# Shaping a nanobody against TsaE

The surface covered by the starting nanobody lay where the first helix of the target ends and turns into a neighboring group of strands. It offered exposed backbone for hydrogen bonding, along with a mixture of aromatic, aliphatic and charged side chains. The target was the tRNA threonylcarbamoyladenosine biosynthesis protein TsaE from Opitutae, or possibly one domain of it.

Target sequence: MNVLLEELATGIYANSVEETTSLAEQLAPLLPEDIALCLQGPVGSGKTSFTSALAKALGVQQLVTSPSYNLLSIHKTQKRTILHLDAYRLDKQTDGNALSLDDLMESPWLLVVEWPENIPNLLPPQQWWIRFKISGINKRIIGLEIPENSNEI

Starting nanobody (VHH): QVQLVESGGGSVQAGGSLRLSCAASGYTYSIDNMAWFRQAPGKGDERVAVINVKKGYTNYADSVKGRFTISQDNAKNTVYLQMNSLKPEDTALYYCASERWDRSGEFYENWGQGTQVTVSS

Co-folded model of the target and the binder:
């Protein structure tokens, strides 16, 4: 296991926005292809800033903002398609066909999901979960969980 | 809730060793991490060691790496902090914490009352 992934599994205390975005930059090269990266945390916890830094590290040149008004944003890079889904307004009964995700996920892809707990049945089987807690002004606790019995190779 | 009871604190000369224990009871099956924190007078809290109780991954503050070792005995719901090569700067109230993320993403911490460690030069 990469040292950063082990550290994230024990929870990292980030003391500034720069530390939070630096984690996203360090994580980017470690992400497998064709996974959902599920970001869970309260409003203002830094999920969108994390996503922006991650996308930039993966080669997205366009400014990344929350897709909350439009549910889904698509960013194509030289190496992969990055889909950014904000599920804030969705629920467990949301029809996944209305989102058309399957048509848009041409390998290699990365699906970044904010509020993934709202759509558990729509997520791809390969999932990494990052959880955020606000612990103070610009301070966060950030934890990585890779589900047991997920599709390990 | 989880209850945490620390023991093993005391006074020791610089260069000495101590072993702290933290016994967890109550609702312990959902704990993700167990950690040791310390607070010296006039300083903020520092998480000196942490263990992911399910996977066994550990992490340490730079100030204690190579000198402190966290370990667990899951049969007894107990974690230990072995502190070697102690320095006067290690003098602090040491307390353990349990950390867990629930299914909604909320982060919960439970804290023990702490045990004093005093290192004299």
């Amino acid at each position: 296991m990469n040292v950063l992934l082990e550290e994230l599994a024990t929870g990292i205390y980030a003391n500034s926005v720069e530390e939070t975005t630096s984690l996203a930059e360090q994580l980017a090269p470690l992400l497998p292809e064709d996974i959902a990266l599920c970001l869970q945390g309260p409003v203002g916890s830094g999920k969108t800033s994390f996503t922006s830094a991650l996308a930039k590290a993966l080669g997205v040149q366009q400014l990344v903002t929350s897709p909350s008004y439009n549910l889904l944003s698509i960013h194509k890079t030289q190496k992969r398609t990055i889909l950014h889904l904000d599920a804030y307004r969705l629920d467990k009964q949301t029809d996944g066909n209305a989102l058309s995700l399957d048509d848009l996920m041409e390998s290699p892809w990365l699906l970044v999901v904010e509020w993934p707990e709202n759509i558990p049945n729509l997520l791809p089987p390969q999932q990494w979960w990052i959880r955020f807690k606000i612990s103070g002004i610009n301070k966060r606790i950030i934890g990585l969980e890779i589900p047991e019995n997920s599709n390990e190779i | 809730q989880v209850q945490l009871v620390e023991s093993g604190g005391g006074s020791v000369q610089a260069g000495g060793s101590l072993r702290l224990s933290c016994a967890a009871s109550g609702y312990t099956y959902s704990i993700d991490n167990m950690a040791w924190f310390r607070q010296a007078p006039g300083k903020g809290d520092e998480r000196v060691a942490v263990i992911n109780v399910k996977k066994g991954y550990t992490n340490y503050a730079d100030s204690v790496k190579g000198r402190f070792t966290i370990s667990q005995d899951n049969a007894k719901n107990t974690v230990y902090l072995q502190m070697n090569s102690l320095k006067p700067e290690d003098t602090a109230l040491y307390y353990c914490a349990s950390e867990r993320w629930d299914r909604s993403g909320e982060f919960y911490e439970n804290w023990g009352q702490g045990t004093q460690v005093t290192v004299s030069s």

Residues are numbered sequentially along each chain, without an antibody numbering scheme. All structures and binding effects here were computed, and however believable, none was measured.

In the starting model, the binder's Asn33 (CDR1), Arg47 (framework), Val50, Asn52 and Tyr57 (CDR2) gathered around the target's helix end, near Ala9, Thr10 and Gly11. CDR3 reached across to the target's Tyr13, Gln40, Arg131, Lys133 and Ile141. Each variant was compared with the best design up to that point, called the parent. Substitutions were always in the binder, and their contact partners named below belong to the target.

## Arg103 to Lys

Arg103, in CDR3, only grazed Gln40 and Glu117. Replacing it with Lys gave a predicted gain, and this variant became the parent. Residue 103 now hydrogen-bonded to Gln40 through its backbone. Since the charge was unchanged, the slimmer side chain may simply have let the loop settle closer.

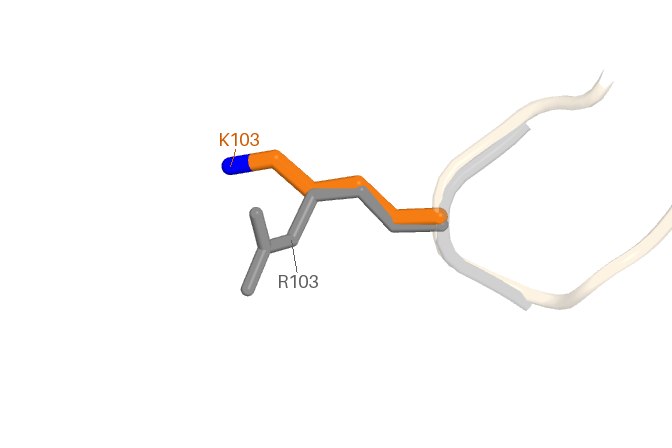
The Arg103 to Lys substitution, with no target residue near enough to draw; close-ups show old side chains in gray, new ones in orange and target residues in blue. Here and below, any dashes link polar atoms that lie close in one sampled model; a bond that most other predictions lack is treated as absent in the text.

## Asn33 to Leu, Lys55 to Arg, Glu99 to Ile and Ser104 to Tyr

Asn33 lay against Thr10 and hydrogen-bonded to its backbone, while Lys55 in CDR2 had no lasting partner. In CDR3, Glu99 hydrogen-bonded to Tyr13, and the backbone of Ser104 to Gln40. The variant ranked far worse and could not be placed reliably on the target. Leu and Ile cannot form side-chain hydrogen bonds, a plausible cause, though no single substitution could be blamed.

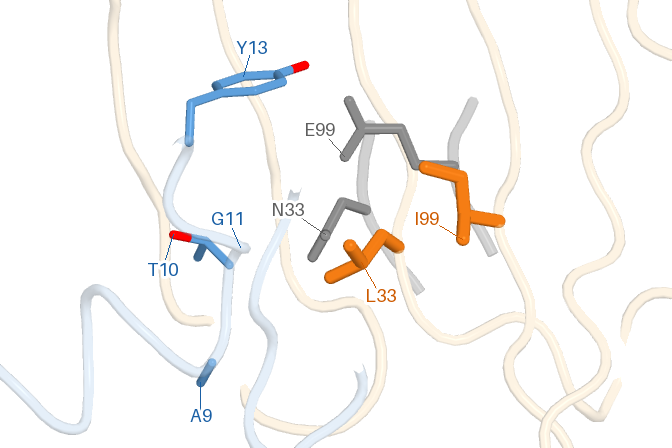
Asn33 to Leu and Glu99 to Ile, beside the target's Ala9, Thr10, Gly11 and Tyr13.

## Thr58 to His, Asn59 to Ser, Asp102 to Pro and Phe107 to Tyr

In CDR2, Thr58 and Asn59 brushed Thr10, with Asn59 also near Glu7. In CDR3, Asp102 skimmed Arg131, and Phe107 rested on Lys133 and Ile141. A large predicted loss followed, with no dependable binding orientation. Proline could have constrained the loop, or the tyrosine hydroxyl could have disturbed a nonpolar contact.

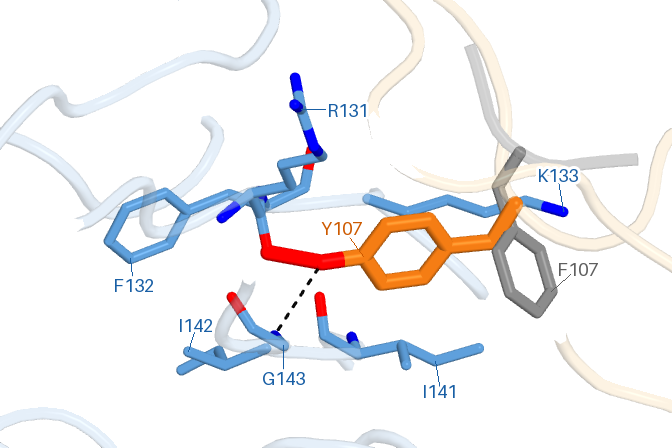
Phe107 to Tyr, with target residues including Arg131, Lys133 and Ile141.

## Asn52 to Glu, Glu99 to Asp, Lys103 to Ile and Ser104 to Ala

All four original residues made hydrogen bonds: Asn52 to the backbone of Ala9, Glu99 to Tyr13, and Lys103 and Ser104 through their own backbones to Gln40. The combination was predicted to destabilize the complex severely, and its geometry became uncertain. Glu normally lacks the donor group that Asn can offer a backbone carbonyl, and Asp has less reach than Glu, so several bonds may have been at risk together.

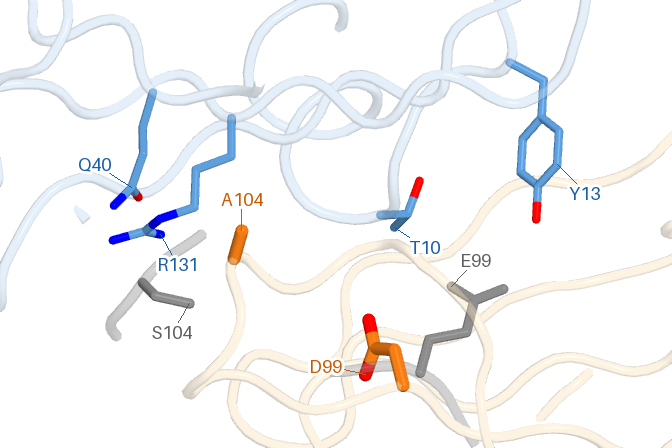
Ser104 to Ala and Glu99 to Asp, overlaid on the parent's pose near the target's Thr10, Tyr13, Gln40 and Arg131.

## Asn59 to Gly and Ser104 to Lys

Asn59 made only glancing contact with Glu7 and Thr10, whereas Ser104 had its backbone bond to Gln40. This pair was expected to hurt greatly, and no convincing arrangement emerged. Lys keeps the same backbone groups, so the contacts did not explain the result directly. Added bulk at 104 or added flexibility at 59 might have altered a loop.

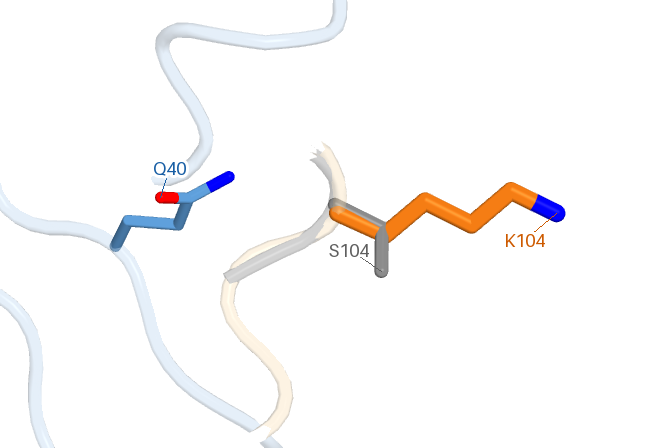
Ser104 to Lys, next to the target's Gln40.

## Asn33 to Lys

This substitution alone replaced the short amide that sat on Thr10 and bonded to its backbone. The variant ranked far below the parent, without a trustworthy pose. In this parent, the longer, charged side chain apparently could not stand in for Asn at the helix end.

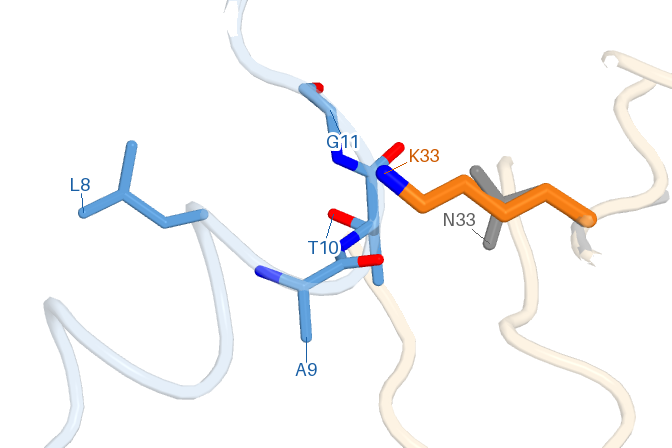
Asn33 to Lys, overlaid on the parent's pose beside the target's Leu8 through Gly11.

## Phe107 to Tyr

Here the only change was a hydroxyl added to the ring that lay on Lys133 and Ile141. The predicted loss was large, and the model no longer settled on an interface. The hydroxyl may have crowded the site or been buried without a partner. This substitution could by itself have accounted for the result of the earlier combination containing it.

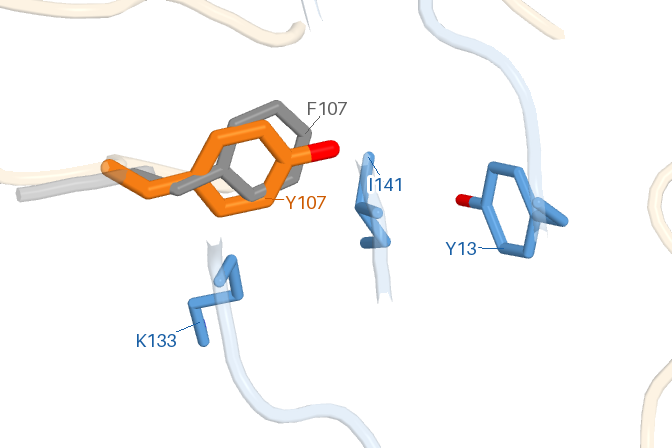
Phe107 to Tyr, near the target's Tyr13, Lys133 and Ile141.

## Glu99 to Ser

Glu99 reached from CDR3 to hydrogen-bond with Tyr13. Shortening it to Ser was predicted to destabilize the complex sharply, leaving the binder's placement unresolved. Together with the variants carrying Ile and Asp, this suggested that both the length and the carboxylate of Glu mattered here.

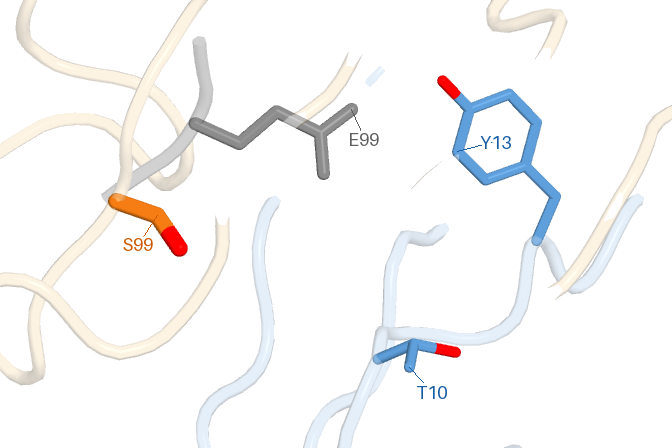
Glu99 to Ser, with the target's Thr10 and Tyr13.

## Asn33 to Lys, Lys54 to Ala, Glu106 to Ile and Glu109 to Asp

Asn33 still held Thr10. Lys54 in CDR2 and Glu106 in CDR3 had no persistent contacts. Glu109, also in CDR3, had bonded to Tyr13 in the starting design but only brushed it in this parent. The variant ranked better and became the new parent.

The binder shifted on the target. Lys33 stayed against Thr10 and formed a salt bridge with Glu145, and Asp109 formed one with Arg131. Ala54 and Ile106 found no steady partners. Elsewhere in the binder, Glu99 lost its bond to Tyr13, Trp101 left Arg131 and Phe132, and Asn52 gained packing against Ala9. The binder's Asp32 came up against Glu145, a potentially repulsive pairing.

Complementary charges probably supported the new pose. Lys33 had ranked far worse on its own, so its value evidently depended on at least one accompanying substitution.

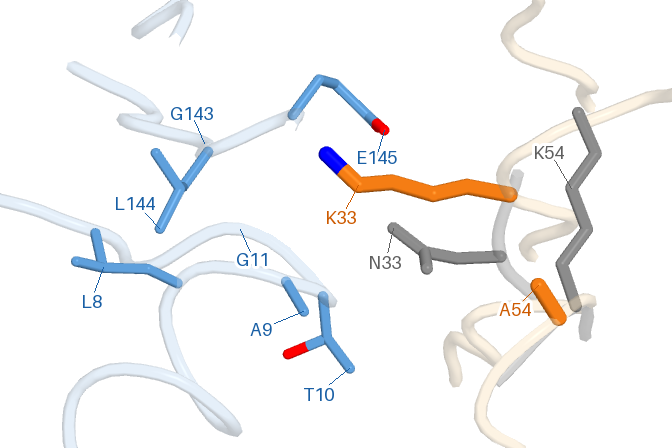
Asn33 to Lys and Lys54 to Ala, with target residues including Thr10, Gly11 and Glu145.

## Lys33 to Phe, Tyr57 to Arg, Trp101 to Phe and Ser104 to Arg

Lys33 touched Thr10 and paired with Glu145, and Tyr57 covered Met1, Glu6 and Ala9. In the shifted pose, Trp101 lay on Trp129, Glu145 and Pro147, while Ser104 grazed Glu117, Pro120 and Trp129. These changes were expected to hurt badly and yielded no credible complex. Losing a salt bridge while altering two aromatic contacts offered several possible causes.

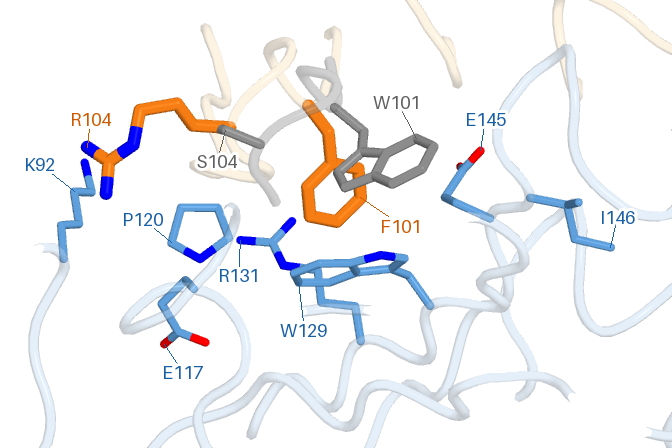
Trp101 to Phe and Ser104 to Arg, overlaid on the parent's pose near the target's Glu117, Pro120, Trp129 and Glu145.

## Lys33 to Thr, Thr58 to Glu, Phe107 to Tyr and Asp109 to Val

Lys33 and Asp109 paired with Glu145 and Arg131, respectively. Thr58 lightly touched Thr10, and Phe107 now sat against Gln40 and Arg131. The result was a steep predicted loss and an uncertain pose. Neither Thr nor Val can maintain a salt bridge, although Tyr107 or Glu58 may also have contributed.

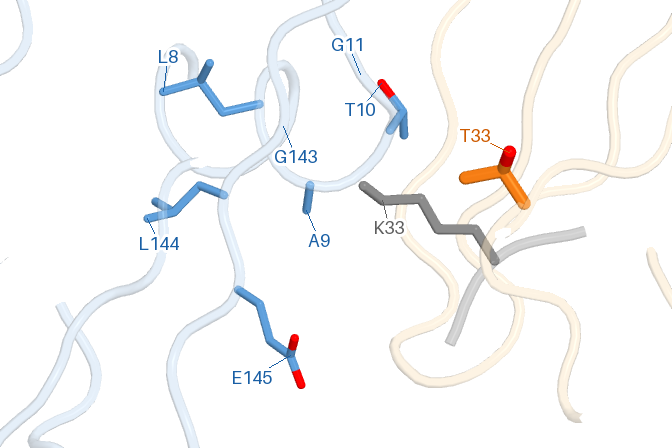
Lys33 to Thr, with target residues including Ala9, Thr10 and Glu145.

## Tyr57 to Lys

The ring of Tyr57 spread over Met1, Glu6 and Ala9 at the target's N-terminal end. With Lys in its place, the design ranked far worse and had no reliable position on the target. Although Glu6 might seem an inviting partner for a positive charge, a flexible chain apparently could not replace the broad phenol group.

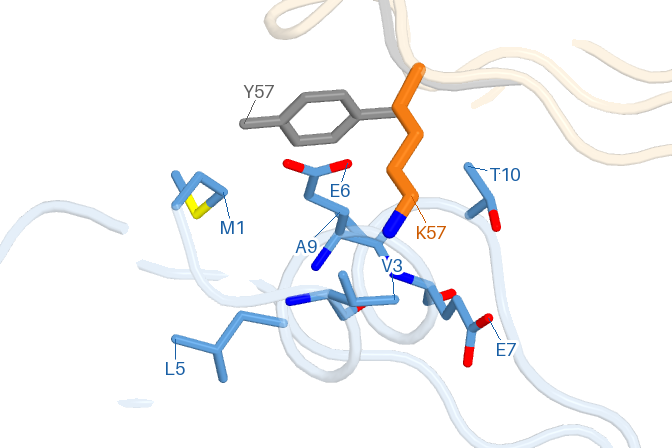
Tyr57 to Lys, overlaid on the parent's pose near the target's Met1, Glu6, Ala9 and Thr10.

## Lys33 to Ala, Ala54 to Lys, Arg100 to Tyr and Asp109 to Glu

Lys33 and Asp109 held their salt bridges to Glu145 and Arg131, while Ala54 and the CDR3 residue Arg100 had no regular partners. The variant was predicted to destabilize the complex greatly, and no well-defined interface remained. Ala cannot pair with Glu145, and Glu109, despite keeping the charge, may have been too long for the existing geometry.

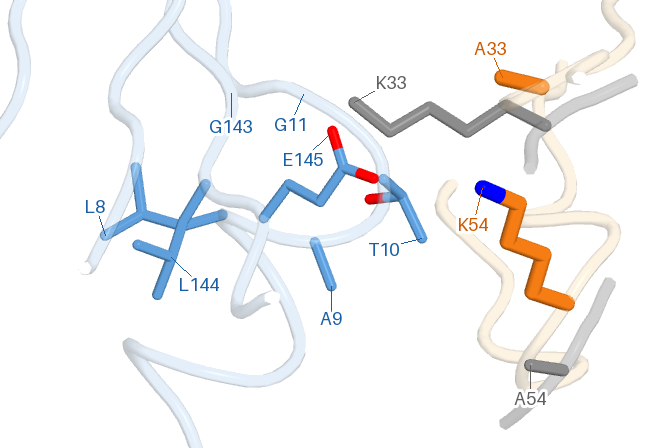
Lys33 to Ala and Ala54 to Lys, with target residues including Thr10 and Glu145.

## Lys103 to Arg and Ser104 to Thr

By now Lys103 had no steady target contact, and Ser104 only skimmed Glu117, Pro120 and Trp129. These conservative substitutions were expected to help, and both were carried into the new parent. Arg103 remained free of the target and Thr104 made the same light contacts, so the interface did not explain the gain. The β-branched Thr may have steadied the loop. The return to Arg suggested that the earlier advantage of Lys belonged to the earlier pose.

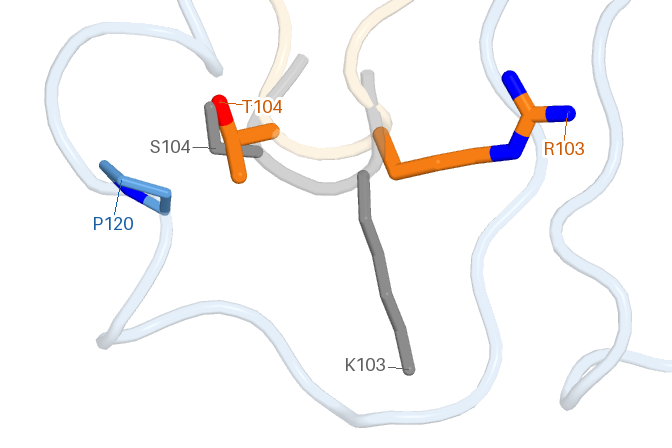
Ser104 to Thr and Lys103 to Arg, with the target's Pro120.

## Tyr57 to Phe and Thr58 to Ser

In this parent Tyr57 rested on Glu6 and Ala9, and Thr58 brushed Thr10. Removing a hydroxyl from one and a methyl from the other brought a large predicted loss. Yet Phe57 kept both partners and also reached Met1, while Ser58 still brushed Thr10. The contacts did not account for the loss, and either substitution could have caused it.

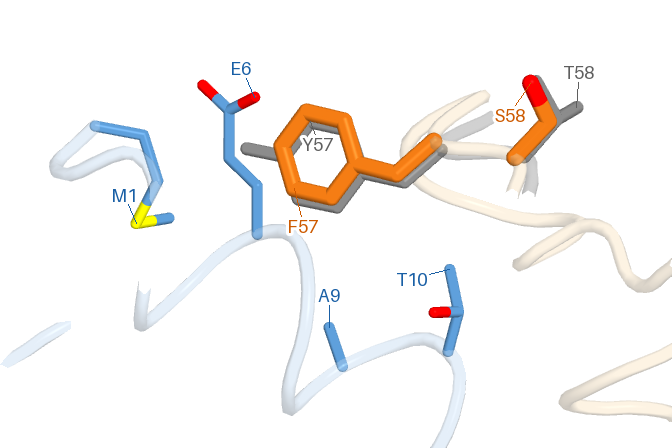
Tyr57 to Phe and Thr58 to Ser, beside the target's Met1, Glu6, Ala9 and Thr10.

## Asp32 to Ser, Asn52 to Val, Tyr57 to Phe and Phe107 to Val

Asp32 sat close to the like-charged Glu145, and Asn52 lay on Ala9 and bonded to its backbone. Tyr57 covered Glu6 and Ala9, and Phe107 contacted Gln40 and Arg131. The variant ranked worse, so the parent was retained.

Ser32 removed an acidic pairing and only grazed Glu145. Val52 touched Ala9 and Thr10 but lost the hydrogen bond, Phe57 again added Met1, and Val107 kept only Arg131. The binder's Lys33 gained a bond to the Ala9 backbone but approached the positive Arg131, and its Asn59 settled onto Thr10. Meanwhile Asp109 lost its salt bridge to Arg131, and Glu99 its packing there. The weakened hold on Arg131 and the missing Asn52 bond plausibly outweighed the additions.

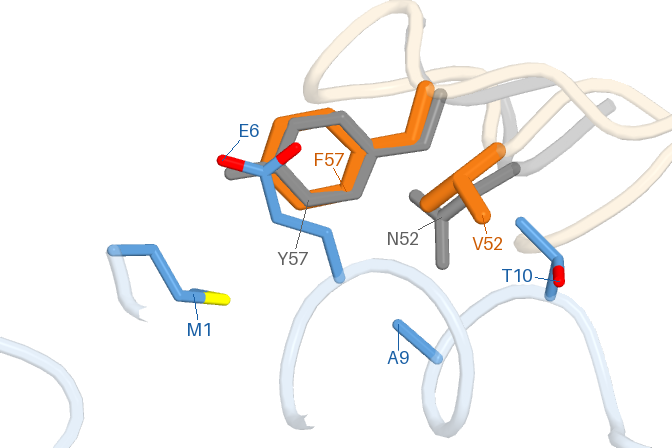
Tyr57 to Phe and Asn52 to Val, beside the target's Met1, Glu6, Ala9 and Thr10.

## The best design

The best design was the variant that introduced Thr104 and restored Arg103. It differed from the start by Asn33 to Lys, Lys54 to Ala, Ser104 to Thr, Glu106 to Ile and Glu109 to Asp. It ranked far better than the starting nanobody, and its interface was predicted with confidence.

Final sequence: QVQLVESGGGSVQAGGSLRLSCAASGYTYSIDKMAWFRQAPGKGDERVAVINVAKGYTNYADSVKGRFTISQDNAKNTVYLQMNSLKPEDTALYYCASERWDRTGIFYDNWGQGTQVTVSS

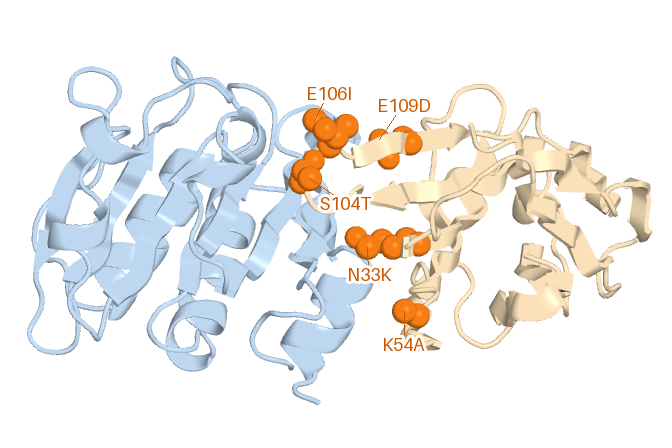
The whole final complex, with the target in pale blue, the binder in pale orange and side chains that differ from the start as orange spheres.

## What this target wants from a binder

At the target's helix end, the predictions favored backbone hydrogen bonding combined with close packing. The binder's Arg47 bonded to the backbone of Thr10 and Gly11 and lay on Tyr13, Asn52 bonded to Ala9, Val50 covered Thr10, and Tyr57 covered Glu6 and Ala9. Arg47 and Val50 were never varied, so only their contacts argued for them.

Across the strands, the predictions favored matched charges flanked by aromatic rings. The binder's Lys33 paired with Glu145, Asp109 with Arg131, and Glu99 with both Arg131 and Lys133. Trp101 lay on Trp129, Glu145 and Pro147, and Phe107 on Gln40 and Arg131. Nearby, the small, branched Thr suited binder position 104. Asp32 and Glu99 remained close to the target's acidic Glu145, and no variant isolated the effect of relieving that repulsion.

The clearest substitutions to avoid were those predicted to hurt on their own: Tyr57 to Lys and, in the earlier pose, Glu99 to Ser, Phe107 to Tyr and Asn33 to Lys without its companions. Variants that removed the Lys33 salt bridge, put a large residue at 104 or carried Phe57 also ranked worse, though always alongside other changes. Overall, the predictions favored keeping the helix contacts intact and treating the charged residues as a set whose value depended on the pose.